Side-chain edits to a nanobody against a phage protein

The target is a phage protein from bacteria, or possibly one domain of it.

Target sequence: MNFDDQLHRYFGVRDVDALTPDALAAGIEHMRVDFGLETDGRRRFALWSLMFLLGDAPDLDEAFADPADRDAARDFMEMMERAEGDGD

Starting nanobody sequence: EVQLVESGGGLVQPGGSLTLSCAASGFILRYYAMAWYRQAPGKKRELVAGISVWGNTKYMDSVKGRFTISRDNAKNSVYLQMNSLRAEDTAVYYCAAKLILSPSKKYWGQGTLVTVSS

Computed backbone of the complex, before any changes:
């Protein structure tokens, strides 16, 4: 599932510019529920990644029991924060 | 309705200080990257300072070391502390909010005037 499909699933839009503040808040709550129920490592990481980009990801210790997954998430955080500094 | 409202602008002498505030209503600021822009008469609007959803900050070169951007998500607000003000800092200052994933959409305040003059 790519980011466009996740945006449509959780927010009802494929275009972020059409996203309203109320739809954003509701979709984030839906993502939190789905993250709590998700057991597939790949899907769990993908969902966490989008939550992180939206500024609302759980702490790494809560999100991932496996140290390798926490390290991968930390690497993702560093990469995205570097890219945000360049892309604004 | 969605609003960003700037305050704290005014007239100040060179070397002085001002704190600008930007209060958001109608949306939860914590999910947005925030920035201060300024526009002097006859000039293009320029980025002054930005703060990411993660708290990382950036500044234009001419204000680095003098200006500090901060956010208080609990108060749904962002701030610009301006110290050691110079005449060239005279401008209308605008608060802006943008989702990191948005290619172009920003929410803008109406601006607050800062005048630095003897």
């Amino acid at each position: 599932m790519n980011f466009d499909d996740q945006l449509h699933r959780y927010f009802g839009v494929r275009d972020v510019d059409a996203l309203t503040p109320d739809a954003l808040a509701a979709g984030i709550e839906h993502m939190r529920v789905d993250f709590g129920l998700e057991t597939d490592g790949r899907r769990r990481f993908a969902l966490w990644s989008l939550m992180f980009l939206l500024g609302d990801a759980p702490d790494l210790d809560e999100a991932f029991a496996d140290p390798a997954d926490r390290d991968a998430a930390r690497d993702f955080m560093e990469m995205m924060e570097r890219a945000e500094g360049d892309g604004d | 309705e969605v609003q960003l409202v700037e305050s704290g602008g005014g007239l100040v002498q060179p070397g002085g200080s001002l704190t600008l505030s930007c209060a958001a209503s109608g949306f939860i600021l914590r999910y947005y990257a925030m920035a201060w822009y300024r526009q002097a008469p006859g000039k293009k609007r320029e980025l002054v300072a930005g703060i990411s959803v993660w708290g990382n900050t950036k500044y234009m070169d001419s204000v680095k070391g003098r200006f500090t951007i901060s956010r208080d998500n609990a108060k749904n607000s962002v701030y610009l502390q301006m110290n050691s003000l110079r005449a060239e800092d005279t401008a209308v200052y605008y608060c802006a909010a943008k989702l990191i994933l948005s290619p172009s959409k920003k929410y803008w305040g109406q601006g607050t005037l800062v005048t630095v003059s003897s």

The site is mostly helical. It offers nonpolar side chains, including V16, P21, L24, I28 and L53, alongside the acidic D17, D56, E84 and D88. The nanobody meets it with all three binding loops, CDR1, CDR2 and CDR3. Numbering runs sequentially along each chain, without an antibody scheme.

However plausible they look, all structures and binding effects here are computed, not measured. Each trial edits the baseline, the best nanobody so far, and is compared with it.

Trial 1. Q: Binder R30 in CDR1 forms a salt bridge with target D56 and a hydrogen bond to the G55 backbone, close to the target's positive R32. What is the predicted effect on binding of R to K at position 30? A: Positive, and this becomes the baseline. Lysine keeps the salt bridge and loses the hydrogen bond. Its smaller charged group may sit more comfortably beside target R32, though the like charges remain close.

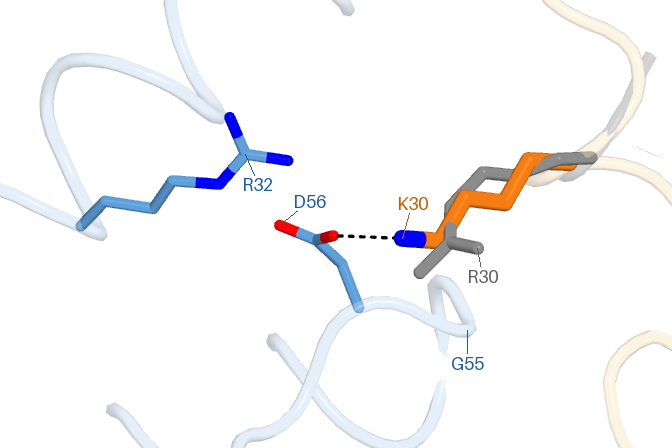
R to K at position 30, with the old side chain gray, the new one orange, and target R32, G55 and D56 blue. Only one of the repeated predictions is pictured each time, with dashes for its possible hydrogen bonds; only those that persist from model to model count as bonds in the text.

Trial 2. Q: Binder S52 grazes target E84, and binder S104 hydrogen-bonds to target D17. Do S to R at position 52 and S to Y at position 104 hurt binding? A: Yes, predicted binding suffers badly. No reliable pose emerges. Either bulky replacement might crowd a space that suits serine.

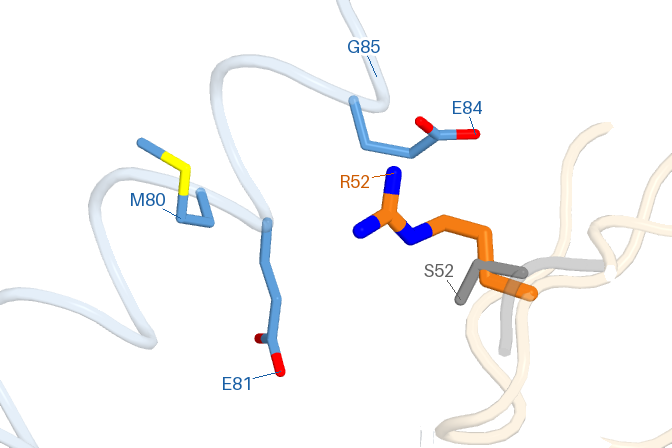
S to R at position 52, overlaid on the baseline pose near target M80, E81, E84 and G85.

Trial 3. Q: Binder K58 touches target D88 and bonds to the G85 backbone, while binder S104 bonds to target D17. Would we regret ordering K to R at position 58 with S to T at position 104? A: Not really; predicted binding is about the same, so the baseline stays. Arginine forms a salt bridge with D88 and threonine keeps the D17 bond, so the similar chemistry seems to serve equally well.

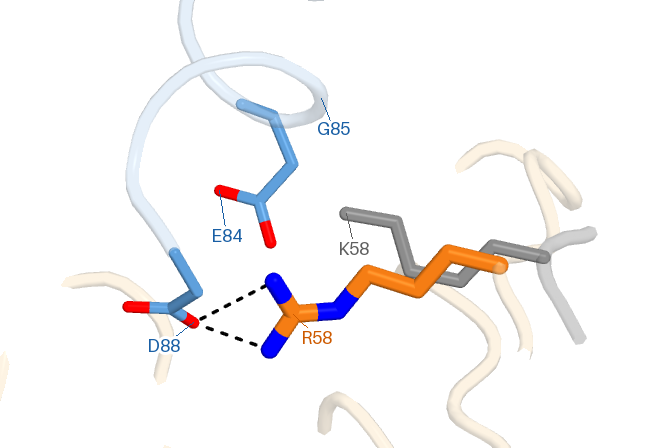
K to R at position 58, with target E84, G85 and D88.

Trial 4. Q: In CDR3, L99 brushes target V16, L19, L24 and L54, and binder P103 rests on target D17. Do L to V at position 99 and P to Q at position 103 reduce affinity? A: Yes, predicted affinity falls. Valine reaches only V16 and L19, glutamine finds no lasting partner, and binder I100 leaves target L53. Shorter reach or a looser loop may outweigh a new bond from binder K105 to the D17 backbone.

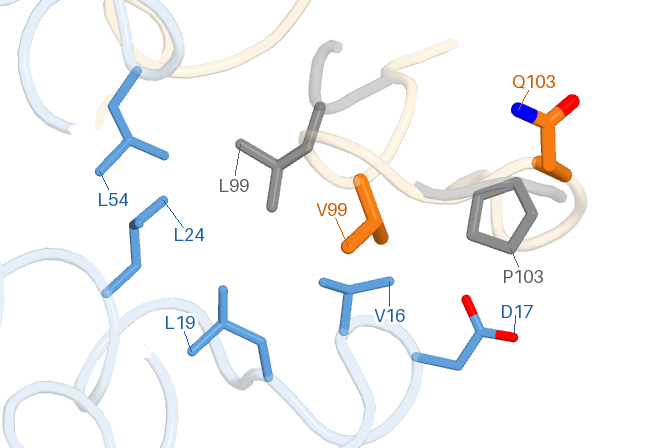
L to V at position 99 and P to Q at position 103, with target V16, D17, L19, L24 and L54.

Trial 5. Q: Binder L101 lies against target V16 and L53, and binder P103 against target D17. Do L to V at position 101 and P to H at position 103 make a better binder? A: No, it is predicted to be much the same, and neither edit is kept. Valine preserves both nonpolar contacts, while the backbones of binder H103 and S104 bond to D17, perhaps compensating for the proline.

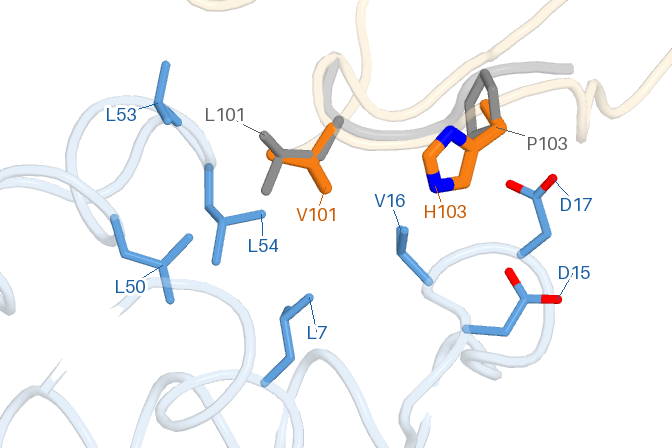
L to V at position 101 and P to H at position 103, with target residues including V16, D17 and L53.

Trial 6. Q: Binder S52 skims target E84, and binder S102 hydrogen-bonds to target D17. What is the predicted effect of S to N at position 52 with S to T at position 102? A: Positive, and both enter the baseline. Asparagine still only skims E84, while threonine trades the D17 bond for contact with target V16. Binder L101 moves from V16 to target F3 and L50, binder L99 settles on target L24, and binder P103 leaves D17. Better nonpolar packing may explain the gain, but neither edit is isolated.

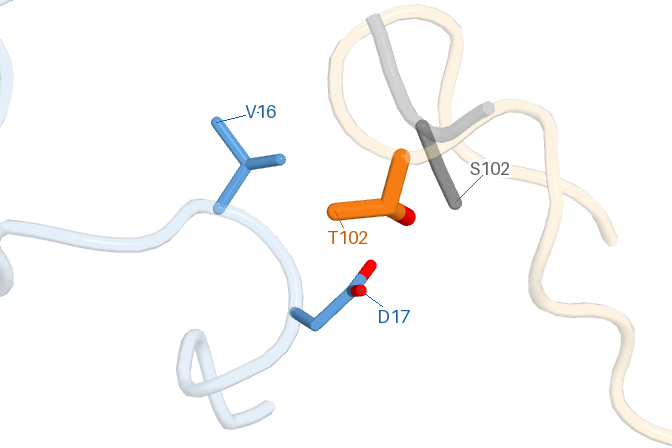
S to T at position 102, with target V16 and D17.

Trial 7. Q: Binder F27 rests on target P21, and binder L99 on target L19, L24 and L54. Do F to L at position 27 and L to R at position 99 hurt binding? A: Yes, the predicted loss is large. There is no trustworthy bound arrangement. Burying a charge among three leucines is probably costly, and losing the aromatic ring may contribute.

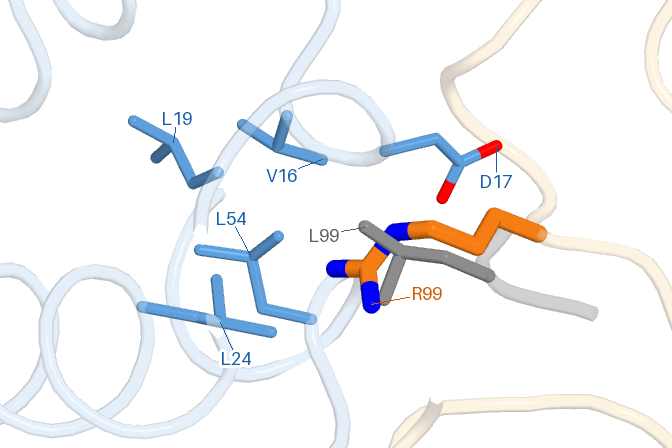
L to R at position 99, with target V16, D17, L19, L24 and L54.

Trial 8. Q: Binder A33 has no steady partner, and binder T102 touches target V16. Would we regret ordering A to S at position 33 with T to N at position 102? A: No, predicted binding improves, and both are carried forward. Serine just reaches target E84. Asparagine keeps the V16 contact and hydrogen-bonds to both its backbone and target D17. Combining packing with polar bonds plausibly helps, though the serine may share the credit.

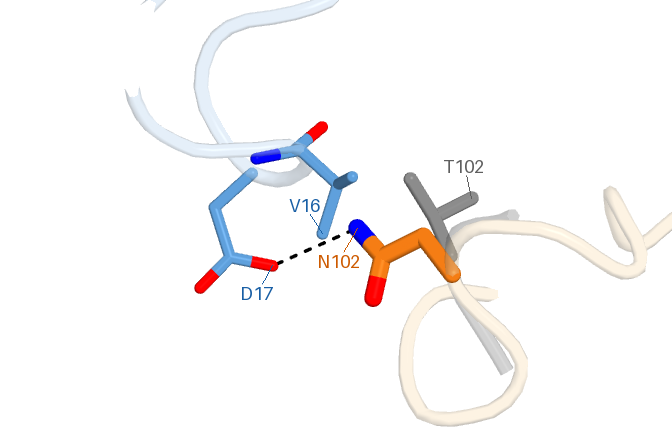
T to N at position 102, with target V16 and D17.

Trial 9. Q: Binder N56 grazes target E81, and binder N102 bonds to target V16 and D17. Do N to R at position 56 and N to S at position 102 reduce affinity? A: Yes, predicted affinity drops sharply. Arginine merely brushes target E81 and G85, and serine keeps only the D17 bond. Binder L99 and L101 shift to V16, giving up target L54, F3 and L50, which suggests a less well seated CDR3.

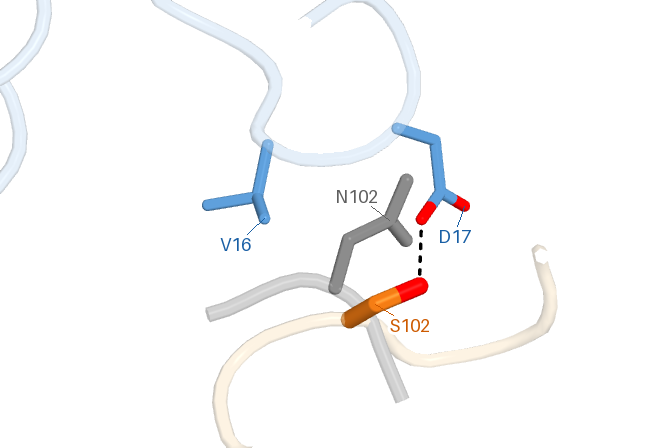
N to S at position 102, with target V16 and D17.

Trial 10. Q: Binder N102 bonds to target V16 and D17, and binder Y107 leans on target P21. Do N to I at position 102 and Y to L at position 107 make a better binder? A: No, a worse one is predicted. Isoleucine touches V16 and D17, but its side chain cannot hydrogen-bond. Binder L107 and V2 lose hold of P21, and binder L99 leaves target L54, so either edit could be responsible.

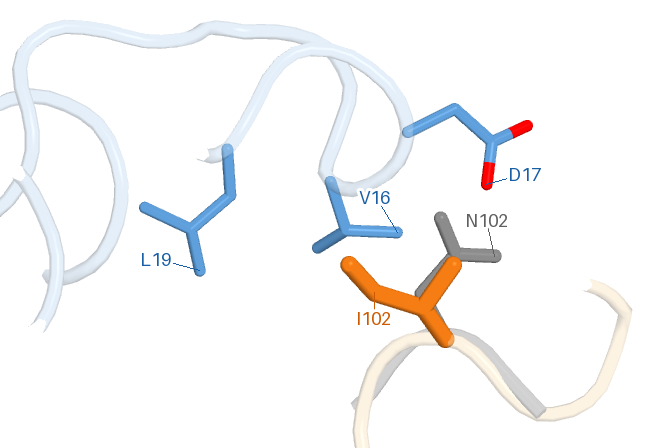
N to I at position 102, with target V16, D17 and L19.

Trial 11. Q: Binder K98 only just reaches target D88. What is the predicted effect of K to R at position 98? A: Neutral, so the baseline stands. Arginine adds a salt bridge with target E84 and a bond to the D88 backbone. The contacts do not explain why no gain follows.

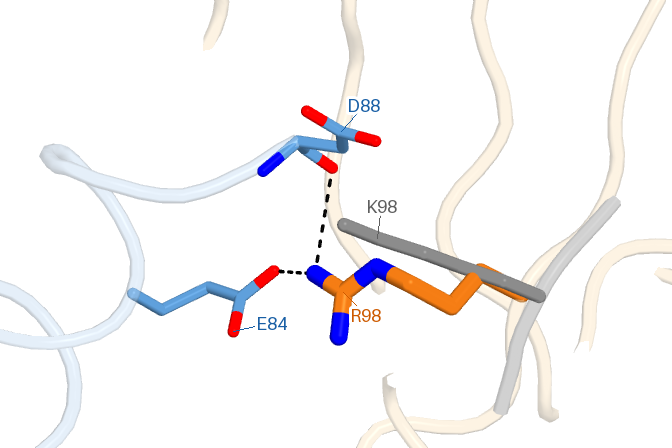
K to R at position 98, with target E84 and D88.

Trial 12. Q: Binder Y32 lies against target L24. Does Y to V at position 32 hurt binding? A: Yes, modelled binding weakens. Valine only grazes target P21 and L24. New contacts form elsewhere with target D22 and A25, but binder L99 loses target L54 and binder N102 loses its bond to target D17. The large ring may help seat neighbouring CDR3.

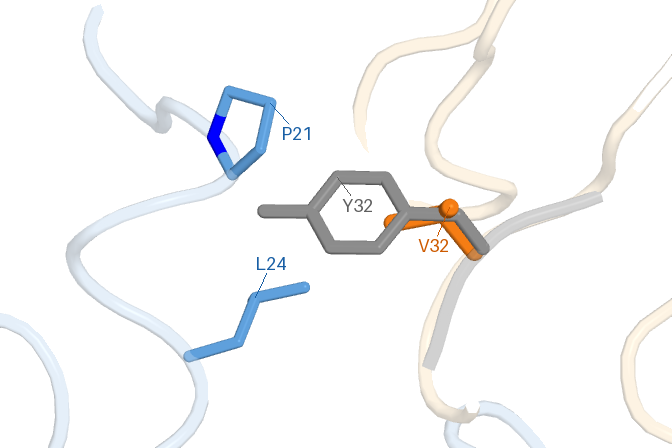
Y to V at position 32, with target P21 and L24.

Trial 13. Q: Binder K30 pairs with target D56, while binder Y31 contacts target L24, I28 and D56 and hydrogen-bonds to target R32. Would we regret ordering K to S at position 30 with Y to N at position 31? A: Probably; predicted binding gets far worse. No convincing pose forms, perhaps because CDR1 loses a salt bridge and a broad packing surface together.

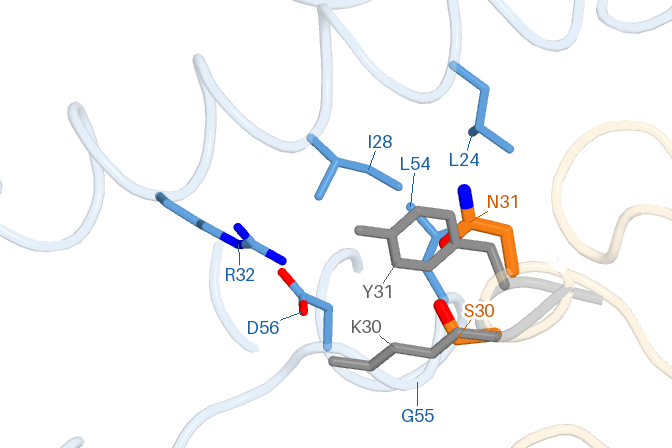
K to S at position 30 and Y to N at position 31, overlaid on the baseline pose near target L24, I28, R32 and D56.

Trial 14. Q: Binder Y31 spans target L24, I28, R32 and D56, and binder N102 bonds to target V16 and D17. Do Y to N at position 31 and N to R at position 102 reduce affinity? A: Yes, computed affinity decreases. Binder N31 keeps I28 and bonds to D56 and the target's L54 backbone, but loses L24 and R32. Arginine rests on V16 and D17, bonding instead to the target's L19 backbone. The new bonds apparently do not repay the losses.

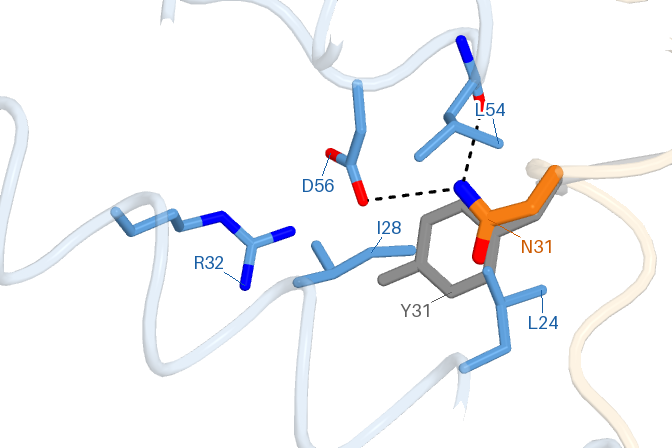
Y to N at position 31, with target L24, I28, R32, L54 and D56.

Trial 15. Q: Binder Y31 covers target L24, I28 and D56, and binder K58 forms a salt bridge with target D88. Do Y to L at position 31 and K to R at position 58 make a better binder? A: No, the prediction is a far worse one. The pose shifts, putting leucine on target V16, L24 and L54 and arginine on target G85, while binder V2 and F27 leave target P21. Since trial 3 tolerates this arginine, the leucine is the likelier cause.

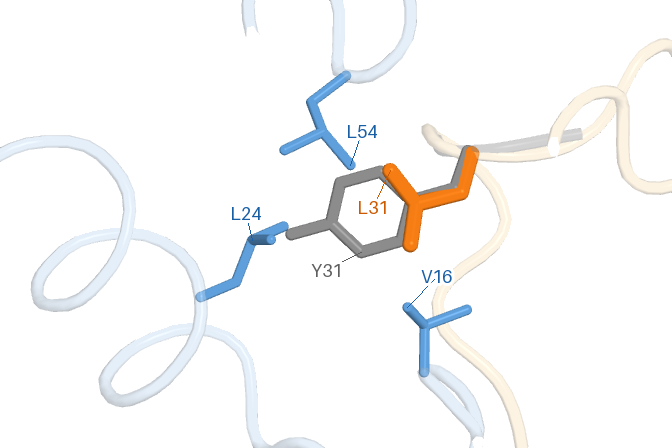
Y to L at position 31, with the old binder overlaid on the new pose near target V16, L24 and L54.

Trial 16. Q: Binder Y31 lies on target L24, I28 and D56, and binder N102 engages target V16 and D17. What is the predicted effect of Y to I at position 31 with N to R at position 102? A: Strongly negative. The binder shifts again, with isoleucine on target V16, L24 and L54 and arginine reaching target D4 and R14. Only position 31 differs from trial 14, so isoleucine fares worse than asparagine here. A purely nonpolar side chain may draw CDR1 toward the patch that CDR3 otherwise occupies.

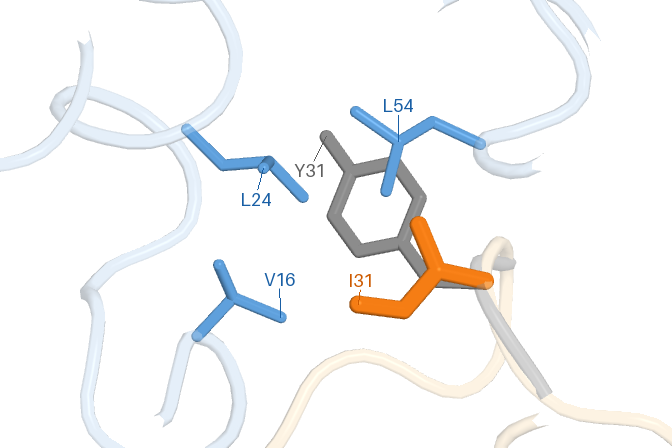
Y to I at position 31, with the old binder overlaid on the new pose near target V16, L24 and L54.

Trial 17. Q: Binder I100 presses on target L53, and binder N102 bonds to target V16 and D17. Do I to S at position 100 and N to S at position 102 hurt binding? A: Yes, predicted binding declines. The serines bond to the L53 backbone and D17 respectively. Neighbours add contacts with both, but binder L99 loses target L54. The small side chains probably fill this surface less well.

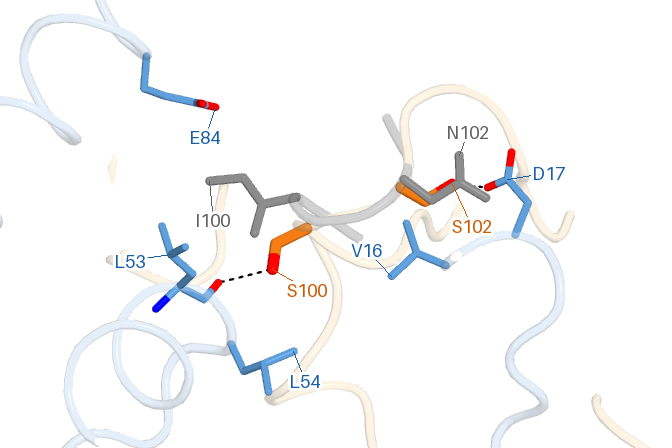
I to S at position 100 and N to S at position 102, with target V16, D17, L53, L54 and E84.

Trial 18. Q: Binder K30 pairs with target D56, and binder Y32 touches target L24. Would we regret ordering K to N at position 30 with Y to V at position 32? A: Probably; binding is expected to be much worse. No dependable pose appears. The valine alone does less harm in trial 12, which suggests that the positive charge facing D56 matters.

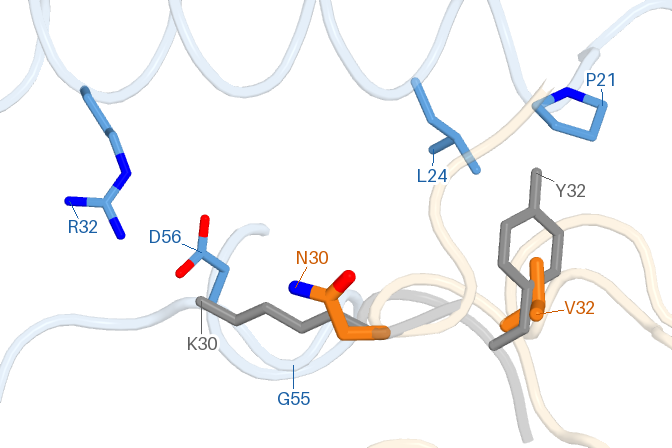
K to N at position 30 and Y to V at position 32, with target P21, L24, R32, G55 and D56.

Trial 19. Q: Binder Y31 contacts target L24, I28, R32 and D56, and binder Y32 shares L24. Do Y to R at position 31 and Y to F at position 32 reduce affinity? A: Yes, predicted affinity falls steeply. The pose is too uncertain to assign contacts. Phenylalanine keeps a ring, so a new positive charge beside target R32 is the stronger suspect, though neither edit is tested alone.

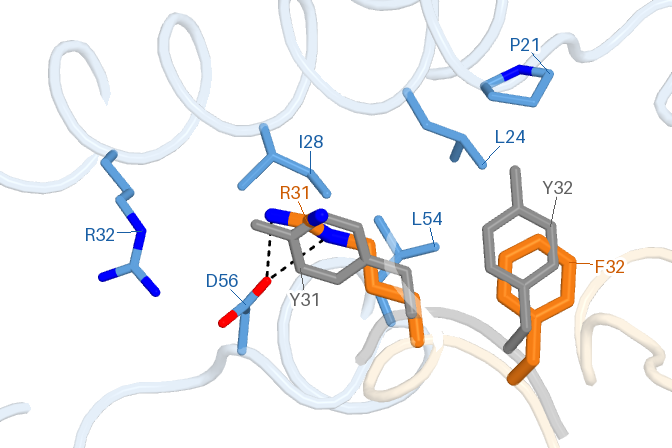
Y to R at position 31 and Y to F at position 32, with target P21, L24, I28, R32, L54 and D56.

The best design is the one from trial 8, which differs from the start by carrying K30, S33, N52 and N102. Its predicted binding is far better than the starting design's, with moderate confidence in the modelled interface.

Final sequence: EVQLVESGGGLVQPGGSLTLSCAASGFILKYYSMAWYRQAPGKKRELVAGINVWGNTKYMDSVKGRFTISRDNAKNSVYLQMNSLRAEDTAVYYCAAKLILNPSKKYWGQGTLVTVSS

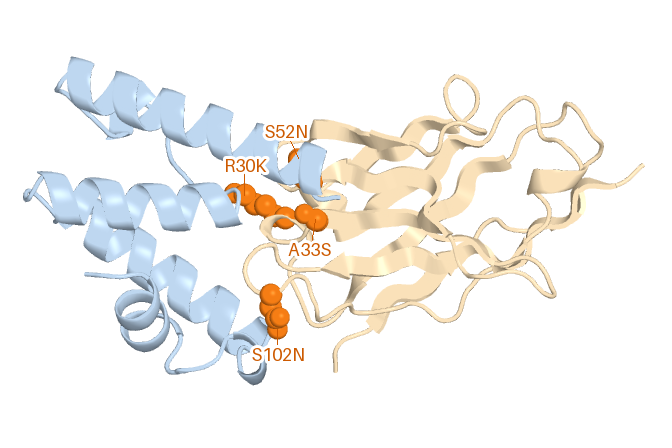
The final complex, with the target pale blue, the binder pale orange, and side chains that differ from the start as orange spheres.

What does this target want from a binder? In CDR1, the predictions favor lysine at position 30 facing target D56, tyrosine at 31 to combine packing with a bond to target R32, and tyrosine at 32 against target L24. In CDR3, they favor nonpolar side chains at 99 to 101 over target F3, L24, L50, L53 and L54, with asparagine at 102 bonding to target V16 and D17. Binder W54 also makes broad contact, including target F52, L53 and M80, but no trial tests it.

The predictions offer little reward for exchanging lysine for arginine at binder positions 58 or 98. With the caution that most edits come in pairs, they argue against removing the charge at 30, replacing the tyrosine at 31, shrinking 32 or 100, and shortening or charging the leucine at 99.